Side-chain replacements in an antibody Fv directed at the competence protein TfoX

The target is the bacterial competence protein TfoX, or one domain of it: MSKPLQNDLPGLGPKSLAMLAAAGIHDRAALQRLGAVAAYLQIKRAGQPPSLNLLWALEGALTGQHWQTVAREERTRLLLTLDAAQHPPSP

The starting binder is an antibody Fv: VH: QVQLVQSGAEVKKPGASVKVSCKGSGYTFTDYDIHWVRQAPGQRLEWIGEIDPKDGKAKYNQKFKGRVTLTVDISASTAYMELSSLRSEDTAVYYCARELHLKIFTIWGQGTLVTVSS VL: DVVMTQSPLSLPVTPGEPASISCRSSQSVLHNDDKNYLNWYLQKPGQSPQLLIYGGSNRLSGVPDRFSGSGSGTDFTLKISRVEAEDVGVYYCMQGLQLPLTFGQGTKVEIK

Predicted complex (target, then binder):
């Protein structure tokens, strides 16, 4: 069964959860389907200028890692993914 | 697209200065350090220095100590390299490069030829 | 400064054949975070350098799988399993552990 939102997304504080909600991301399943990088960009497009700390926290919420561990150990992979996602789609 | 676009080629006399620009687009400029690297004809790539756009703090190759200044204009998403007291051996293509993390350069500018001749 | 030494400096190859490029550093580039600060770049004729391999062995997305990097500490190798015409250019290793950042001499790969 579904869990309360805060229990579903460990490491995300009230401001981060509000940014997700404002971008239309309302539960863990939605975040999981998008992935951390796509969710980060969706939040950015919704007009809220997120820091990279949010990116680490989103990944950590999905993987169970602390955001500082993500920032140390997954940074290169996540930033390469972010670069790839910031190209306009081809017709 | 994520890209770095540099200013055009320069021809300078010995003793002059040159200032090369490097405009970043398609990404958040302040999230990544900018490095400067040069390549004299037939020579290897040579690191000049790096700058953190958030605070403007730069680090320099000691070889260029006192002759190079790195700056940024955050509002223009542009980094600058100024090299003074130019000599003929400073003739090179000058590149800017964006550091992703751990000194990994994922994006390079197109290069700026600086020619120093009398 | 950490001196980066590449071998060979010139590497003519027949298309379809393998190529191997060695890079040796005068000091270890393996940091206490267990990462090698060693990257490989290709500079095609008339172009800026482009990243191929980071951290000694990690292939950048979009780089063909015929490229592979290996090694640790002071000795690194870039291999091309079957060279294609688009692979011509100068290959550079770079260490990112100590300032100043330093590059190898380059290995010019060309079709013979």
């Amino acid at each position: 069964m579904s869990k309360p939102l805060q229990n579903d997304l460990p490491g995300l504080g009230p401001k981060s959860l509000a940014m997700l909600a404002a971008a239309g991301i309302h539960d863990r399943a939605a975040l999981q389907r998008l992935g951390a990088v796509a969710a980060y960009l969706q939040i950015k497009r919704a007009g809220q200028p997120p820091s990279l700390n949010l990116l680490w926290a989103l990944e950590g919420a999905l993987t169970g890692q602390h955001w500082q561990t993500v920032a140390r150990e997954e940074r290169t992979r996540l930033l390469l993914t972010l670069d790839a996602a910031q190209h306009p789609p081809s017709p | 697209q994520v890209q770095l676009v540099q200013s055009g080629a320069e021809v300078k006399k010995p003793g002059a200065s040159v200032k090369v620009s490097c405009k970043g687009s398609g990404y958040t400029f302040t999230d990544y350090d900018i490095h400067w690297v040069r390549q004299a004809p037939g020579q290897r790539l040579e690191w000049i220095g790096e700058i953190d756009p958030k605070d403007g703090k730069a680090k320099y190759n000691q070889k260029f100590k006192g002759r190079v200044t790195l700056t940024v204009d955050i509002s223009a998403s542009t980094a600058y390299m100024e090299l003074s007291s130019l000599r003929s051996e400073d003739t090179a293509v000058y590149y800017c490069a964006r550091e992703l993390h751990l000194k990994i350069f994922t994006i390079w500018g197109q290069g700026t030829l600086v020619t120093v001749s009398s | 400064d950490v001196v980066m030494t590449q071998s060979p400096l010139s590497l003519p190859v027949t298309p379809g054949e393998p190529a191997s490029i060695s890079c040796r550093s005068s000091q270890s580039v393996l940091h206490n975070d267990d990462k090698n600060y060693l990257n490989w770049y290709l500079q095609k004729p008339g172009q800026s350098p482009q990243l191929l391999i980071y951290g000694g062995s990690n292939r950048l997305s979009g780089v063909p799988d015929r490229f592979s990097g290996s090694g640790s500490g002071t000795d690194f190798t870039l291999k091309i399993s079957r060279v294609e015409a688009e692979d011509v250019g100068v290959y550079y290793c770079m260490q990112g552990l100590q300032l100043p950042l330093t590059f190898g001499q380059g290995t010019k790969v060309e079709i013979k």

The site is largely helical. Target Thr76, Leu79 and Leu80 form a mostly nonpolar patch flanked by Arg75 and Asp83, with Leu52 nearby. Binder residues are marked VH or VL, while residues without a chain label belong to TfoX. Numbering runs sequentially along each chain and follows no antibody scheme. All structures and outcomes here are computed predictions, not laboratory measurements. Each round modifies the template, meaning the best design so far.

1. VH Thr28→Glu/VL Tyr54→Trp alters a CDR-H1 residue that grazes Lys44 and a framework residue that rests against Thr76 and Leu80. The pair is expected to reduce affinity, and the template stands. The glutamate forms a salt bridge with Lys44, and the tryptophan meets the same residues as the tyrosine. These contacts do not explain the decline, which cannot be assigned to either replacement.

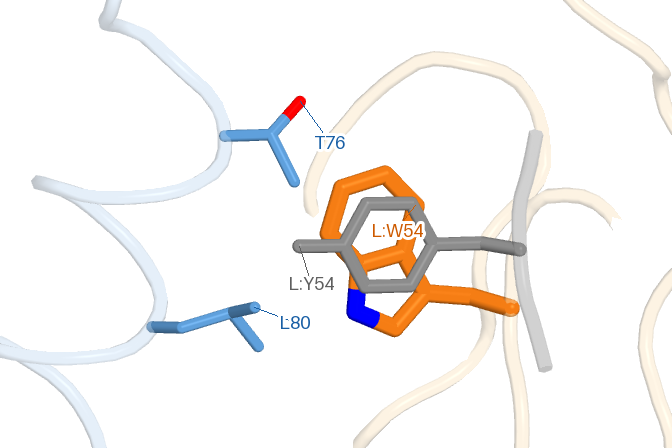
VL Tyr54→Trp beside Thr76 and Leu80, with the old side chain in gray, the new one in orange and target residues in blue. These views use one predicted model apiece and draw its polar contacts as dashes; the discussion ignores those that don't recur across predictions.

2. VH Thr28→Leu puts a larger, nonpolar side chain in place of the threonine that brushes Lys44. Predicted affinity is about the same, so the replacement is not kept. The leucine lies against Ser51, and hydrogen bonds appear from the VH Gly26 backbone to Lys44, from VH Asp31 to the Leu52 backbone, and from the VH Asp31 backbone to Arg75. The added contacts bring no clear net benefit.

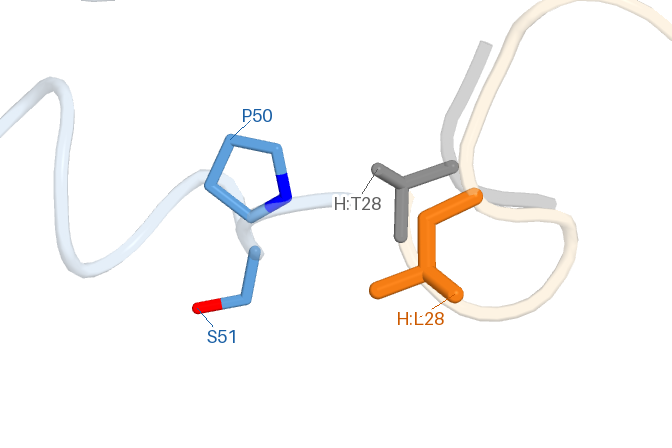
VH Thr28→Leu near Pro50 and Ser51, with the old binder superimposed on the new pose.

3. VH Arg98→Lys changes the CDR-H3 residue that forms a salt bridge with Asp83. This is expected to hurt severely, and the arginine stays. The Fv can no longer be placed on the target with confidence. Because lysine keeps the positive charge, the likely requirement is arginine's longer reach or its flat guanidinium group, which can engage both oxygens of a carboxylate.

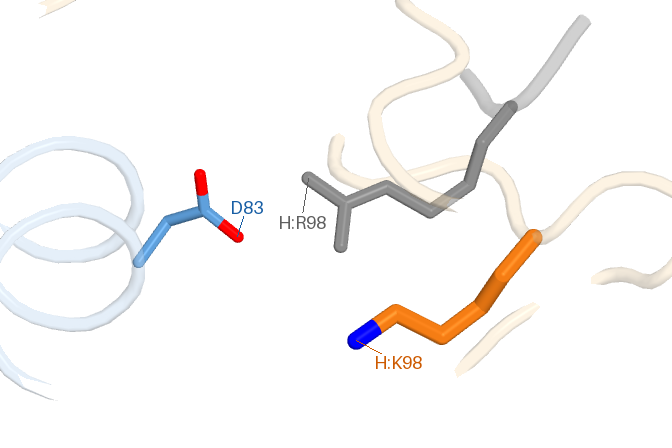
VH Arg98→Lys with target Asp83.

4. VH Thr28→Asn/VH Asp31→Leu replaces the threonine at the edge of Lys44 and a CDR-H1 aspartate that sits against Leu52. A large loss of affinity is expected, and neither replacement is retained. No reliable pose emerges. Although leucine might seem a natural partner for Leu52, this spot may need a small polar group, but the paired change leaves the cause open.

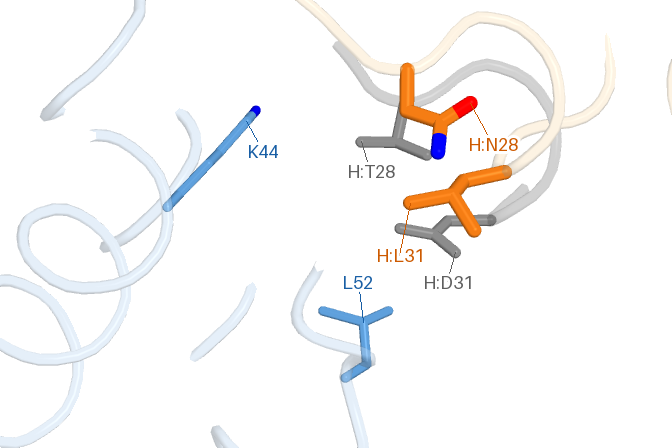
VH Thr28→Asn/VH Asp31→Leu with target Lys44 and Leu52.

5. VH Leu100→Phe/VH His101→Phe places adjacent phenyl rings in CDR-H3, where the leucine covers Thr76, Leu79 and Leu80 and the histidine leans on Arg75. The replacements are expected to reduce affinity sharply and are discarded. The modelled complex is too uncertain for its contacts to be read. One or both rings may fit poorly against the helix.

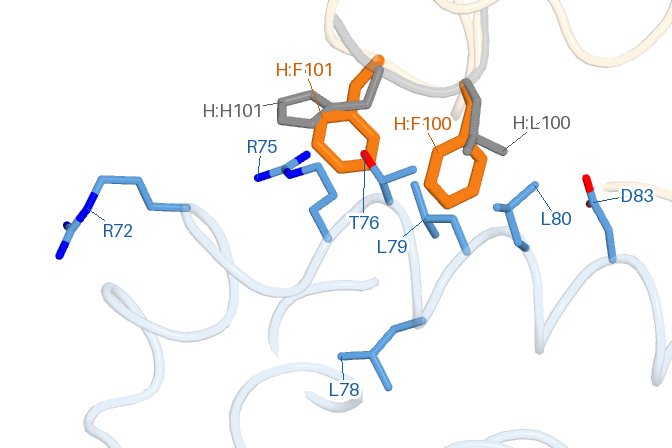
VH Leu100→Phe/VH His101→Phe overlaid on the template's pose, near Arg75, Thr76, Leu79 and Leu80.

6. VH Gly26→Asp/VH Lys103→Gly changes a CDR-H1 glycine that only just reaches Gln86 and a CDR-H3 lysine with no lasting target contact. Together they are expected to enhance affinity, and both enter the template. VH Asp26 engages Lys44 through a salt bridge and a backbone hydrogen bond. VH Thr28 now meets Ser51 and hydrogen-bonds to the backbone of Pro49 and Pro50, all in a target loop. Anchoring of CDR-H1 is a plausible cause, though VH Gly103, still without a steady partner, could contribute through loop flexibility or the removal of charge.

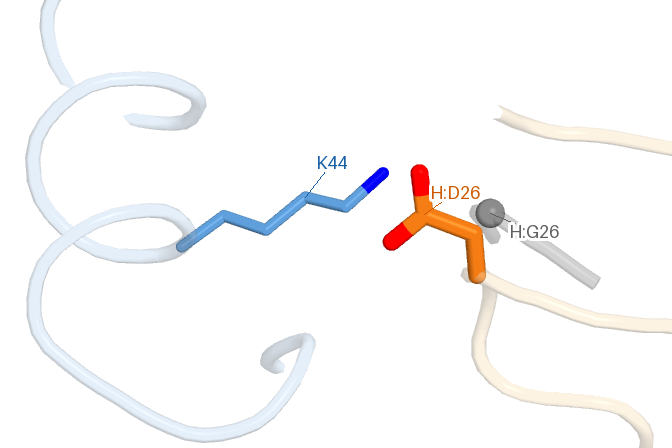
VH Gly26→Asp beside Lys44, with the old binder superimposed on the new pose.

7. VH Thr28→Asn/VH Leu102→Arg replaces the threonine now engaging Pro49, Pro50 and Ser51, along with a CDR-H3 leucine that has no consistent target partner. The combination is expected to help and becomes the template. VH Asn28 still lies against Ser51 but lacks the hydrogen bonds to the prolines, and VH Arg102 makes no steady contact. VH His101 also loses its packing against Arg75 and a hydrogen bond to Thr76. The contacts therefore do not account for the gain.

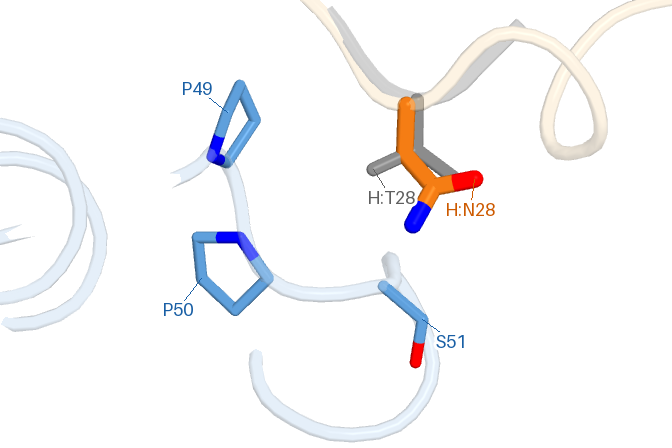
VH Thr28→Asn with target Pro49, Pro50 and Ser51.

8. VH Asp31→Ile/VH Arg98→Thr removes two charged side chains. In this template the aspartate touches Ser51 and Leu52, hydrogen-bonds to the Leu52 backbone and uses its own backbone to bond with Arg75, while the arginine pairs with Asp83. Affinity is expected to fall steeply, so the template is unchanged. The variant has no dependable pose. Losing the arginine could be enough, given round 3, although the isoleucine may add to the damage.

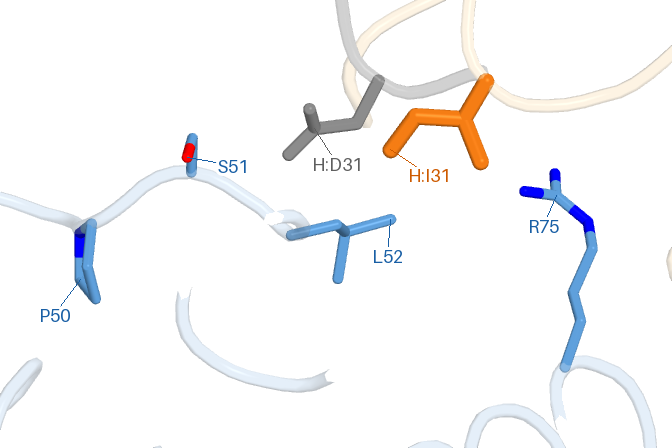
VH Asp31→Ile with target Pro50, Ser51, Leu52 and Arg75.

9. VH Leu100→Ile moves the branch point of the side chain that covers Thr76, Leu79 and Leu80, at a position whose backbone hydrogen-bonds to Arg75. The replacement is expected to enhance affinity and is carried forward. Isoleucine keeps all these contacts, and VL Leu60 in CDR-L2 regains the packing against Leu80 that it has in the starting design. Since the two isomers are alike in size and hydrophobicity, the benefit probably comes from shape, with β-branching steadying the loop or fitting the helix more closely.

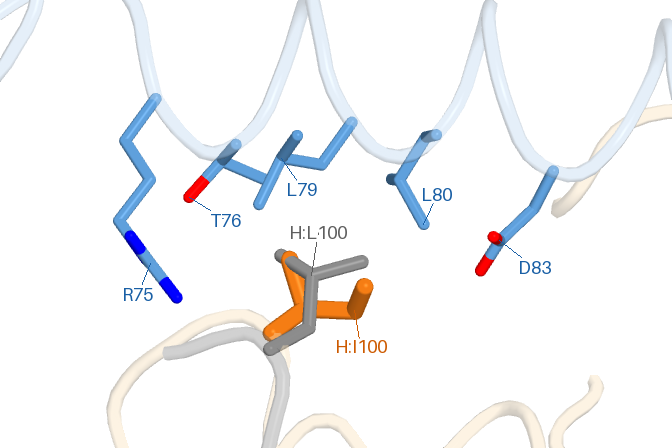
VH Leu100→Ile among Arg75, Thr76, Leu79, Leu80 and Asp83.

10. VH Asp31→Ile/VH Tyr32→Val changes neighbors in CDR-H1: the aspartate contacts Ser51, Leu52 and Arg75, and the tyrosine spans Leu52 and Leu79. The pair is expected to hurt greatly and is set aside. The prediction settles on no trustworthy arrangement. Isoleucine cannot make a side-chain hydrogen bond and valine is much shorter than tyrosine, so either could be responsible.

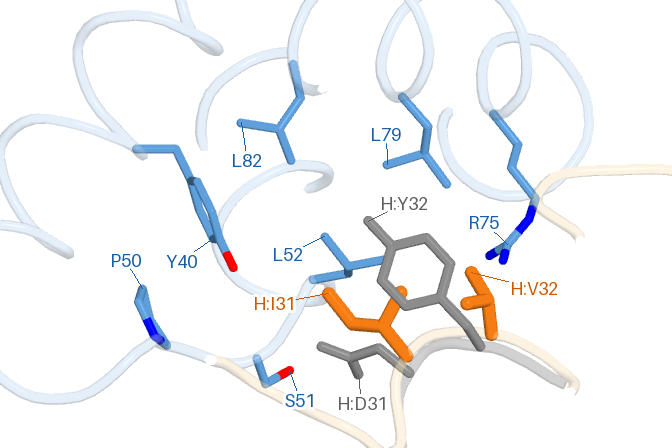
VH Asp31→Ile/VH Tyr32→Val overlaid on the template's pose, near Ser51, Leu52, Arg75 and Leu79.

11. VH Tyr32→Arg/VH Ile107→Gln replaces the ring lying across Leu52 and Leu79 and a CDR-H3 isoleucine that rests on His87. Much lower affinity is predicted, and the template remains. The pose shifts, with VH Arg32 forming a salt bridge to Asp83 and VH Gln107 only grazing that residue. VH Ile100 now meets Asp83 and VL Lys35 engages Glu73, but VH Asp26 releases Lys44 and VH Asn28 leaves Ser51. The new interactions apparently cannot make up for the displaced CDR-H1 and the lost packing.

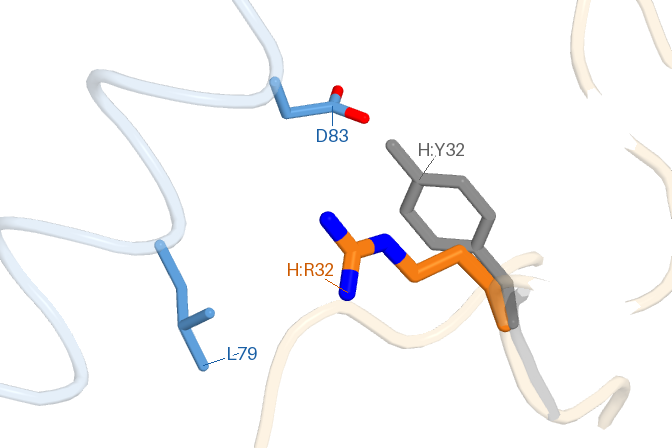
VH Tyr32→Arg near Leu79 and Asp83, with the old binder superimposed on the new pose.

12. VH Asn28→Thr/VH Ile100→Phe restores the original residue at the position touching Ser51 and enlarges the side chain over Thr76, Leu79 and Leu80. This is expected to reduce affinity greatly, and it is not adopted. The binder's placement becomes uncertain. Threonine is accommodated in earlier templates, so suspicion falls on the bulky phenylalanine, which also features in round 5.

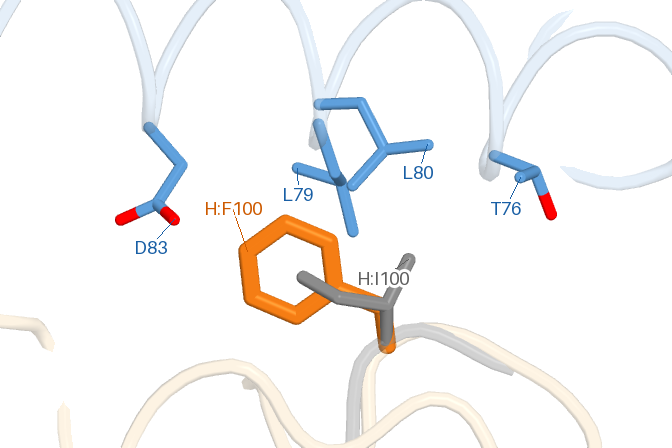
VH Ile100→Phe with target Thr76, Leu79, Leu80 and Asp83.

13. VH Asn28→Leu/VH Ile100→Met again changes the contact with Ser51 and the one with Thr76, Leu79 and Leu80. The expected result is a large drop in affinity, leaving the template as it is. The leucine still meets Ser51, while the methionine keeps Leu79, Leu80 and the backbone bond to Arg75 but loses Thr76. As VH Leu28 is roughly neutral in round 2, albeit in another template, the flexible, unbranched methionine is the likelier cause.

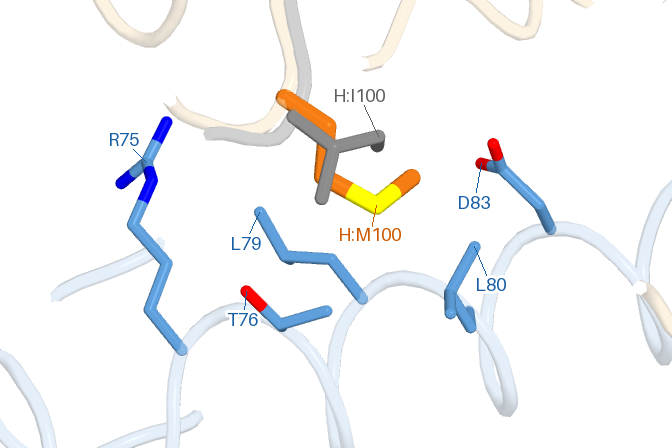
VH Ile100→Met among Arg75, Thr76, Leu79, Leu80 and Asp83.

14. VH Asp31→Tyr/VH Ile100→Asp puts a ring where the aspartate meets Ser51, Leu52 and Arg75, and a charge where the isoleucine covers the nonpolar patch. The replacements are expected to hurt badly, and both are dropped. No convincing complex is obtained. A carboxylate would be costly to bury against Leu79 and Leu80, especially near Asp83, and tyrosine may crowd the space around Leu52, but the effects cannot be separated.

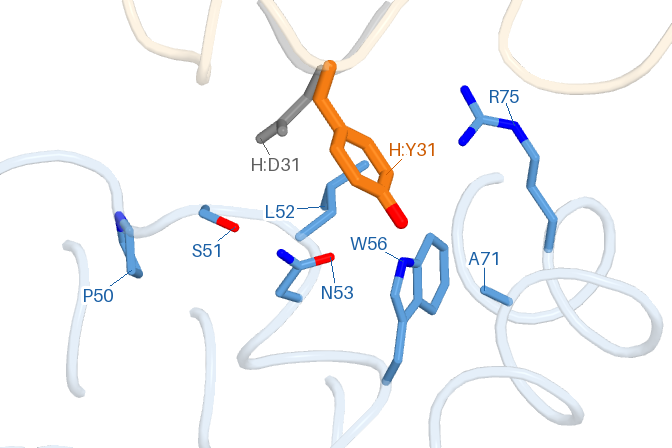
VH Asp31→Tyr overlaid on the template's pose, near Ser51, Leu52, Asn53, Trp56 and Arg75.

15. VH Asp26→Ser/VL Leu60→Gln replaces the salt-bridge partner of Lys44 and a leucine that lies against Leu80. The pair is expected to reduce affinity and is not kept. Serine preserves the backbone hydrogen bond to Lys44 but not the salt bridge, and the polar glutamine scarcely reaches Leu80. The loss of charge pairing, of nonpolar contact or of both could explain the result.

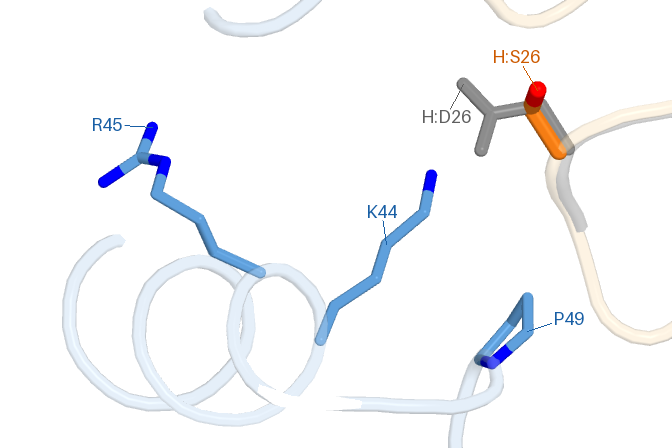
VH Asp26→Ser with target Lys44, Arg45 and Pro49.

16. VH Tyr32→Arg, this time alone, removes the ring that spans Leu52 and Leu79. It is expected to reduce affinity severely, so the tyrosine stays. The arginine touches Leu79 and forms a salt bridge with Asp83, but it gives up Leu52 and brings its positive charge close to Arg75. VH Asp31 also loses contact with Ser51. Repulsion and poorer packing probably outweigh the new ion pair, and this replacement could by itself account for round 11.

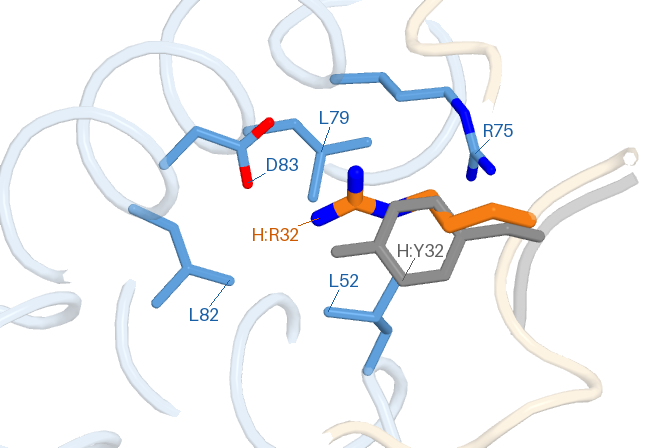
VH Tyr32→Arg among Leu52, Arg75, Leu79, Leu82 and Asp83.

17. VL Tyr54→Leu trades the framework ring against Thr76 and Leu80 for a smaller aliphatic group. Affinity is expected to be essentially unchanged, and the template keeps its tyrosine. The leucine contacts Leu80 but not Thr76, and VL Leu60 comes away from Leu80. These VL contacts seem to leave some latitude.

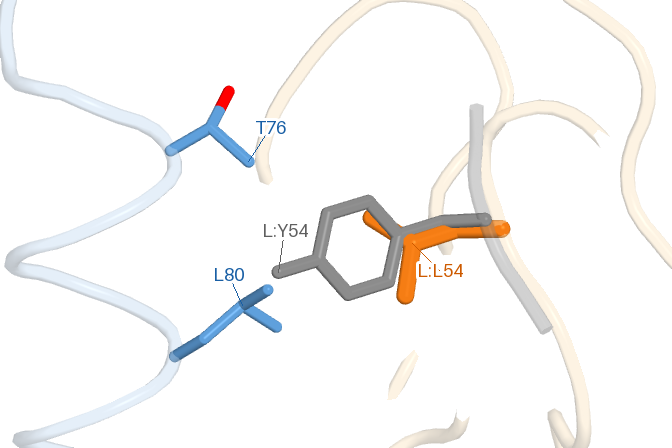
VL Tyr54→Leu beside Thr76 and Leu80.

18. VH Glu99→Gln/VH Ile100→Phe neutralizes a CDR-H3 residue that skims Arg75 and puts a ring in place of the isoleucine on Thr76, Leu79 and Leu80. The combination is expected to hurt greatly and is rejected. The glutamine has no steady target contact. The phenylalanine retains Leu79, Leu80 and the backbone bond to Arg75, yet it loses Thr76, and VL Leu60 parts from Leu80. A poorly fitting ring would agree with rounds 5 and 12, although removing a negative charge near Arg75 may also matter.

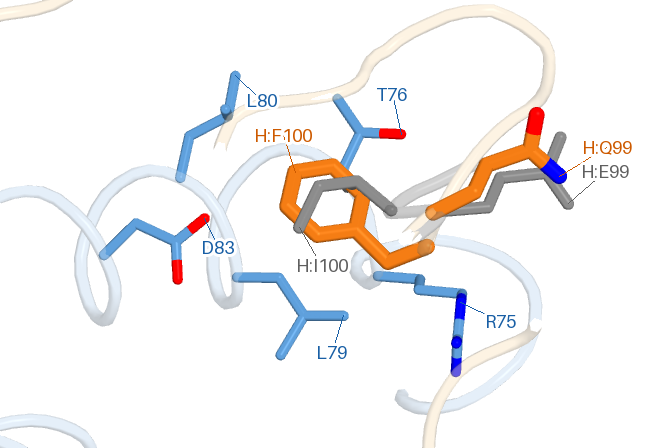
VH Glu99→Gln/VH Ile100→Phe with target Arg75, Thr76, Leu79, Leu80 and Asp83.

The best design overall is the template established in round 9: VH: QVQLVQSGAEVKKPGASVKVSCKGSDYNFTDYDIHWVRQAPGQRLEWIGEIDPKDGKAKYNQKFKGRVTLTVDISASTAYMELSSLRSEDTAVYYCAREIHRGIFTIWGQGTLVTVSS VL: DVVMTQSPLSLPVTPGEPASISCRSSQSVLHNDDKNYLNWYLQKPGQSPQLLIYGGSNRLSGVPDRFSGSGSGTDFTLKISRVEAEDVGVYYCMQGLQLPLTFGQGTKVEIK

It carries VH Gly26→Asp/VH Thr28→Asn/VH Leu100→Ile/VH Leu102→Arg/VH Lys103→Gly, with VL unchanged. Its interface is modelled with confidence, and its predicted affinity is far better than that of the starting Fv.

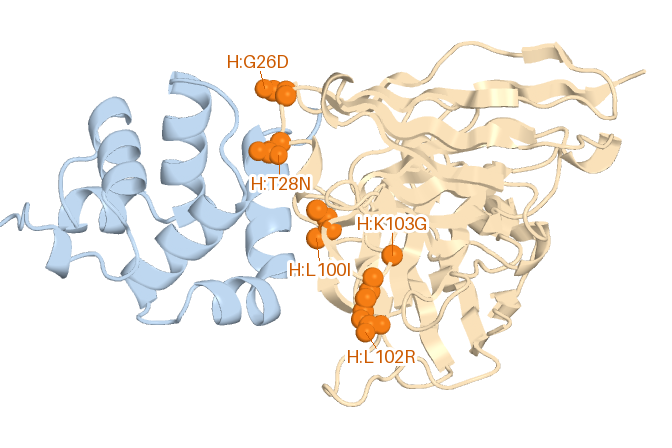
The whole final complex, with TfoX in pale blue, the binder in pale orange and the side chains that differ from the start as orange spheres.

Taken together, the predictions favor a binder that fits the nonpolar patch of TfoX closely and pairs with the charges around it. At VH position 100 they prefer isoleucine to leucine over Thr76, Leu79 and Leu80. They favor arginine rather than lysine at VH 98, opposite Asp83, and the tyrosine ring at VH 32, across Leu52 and Leu79. Aspartate appears suited both to VH 31, where it bonds to the Leu52 backbone, and to VH 26, where it pairs with Lys44, although neither position is ever changed alone. Around this core, VH Asn28 meets Ser51, VH Thr106 hydrogen-bonds to Asp83 and VH Ile107 rests on His87. VL Tyr54 and VL Leu60 add nonpolar contact with Leu80, and leucine serves about as well at VL 54.

The predictions argue against arginine at VH 32, close to Arg75. On the evidence of paired replacements only, they also disfavor phenylalanine, methionine or aspartate at VH 100 and hydrophobic or aromatic side chains at VH 31. A new salt bridge does not by itself promise higher predicted affinity, particularly when it comes at the expense of existing packing.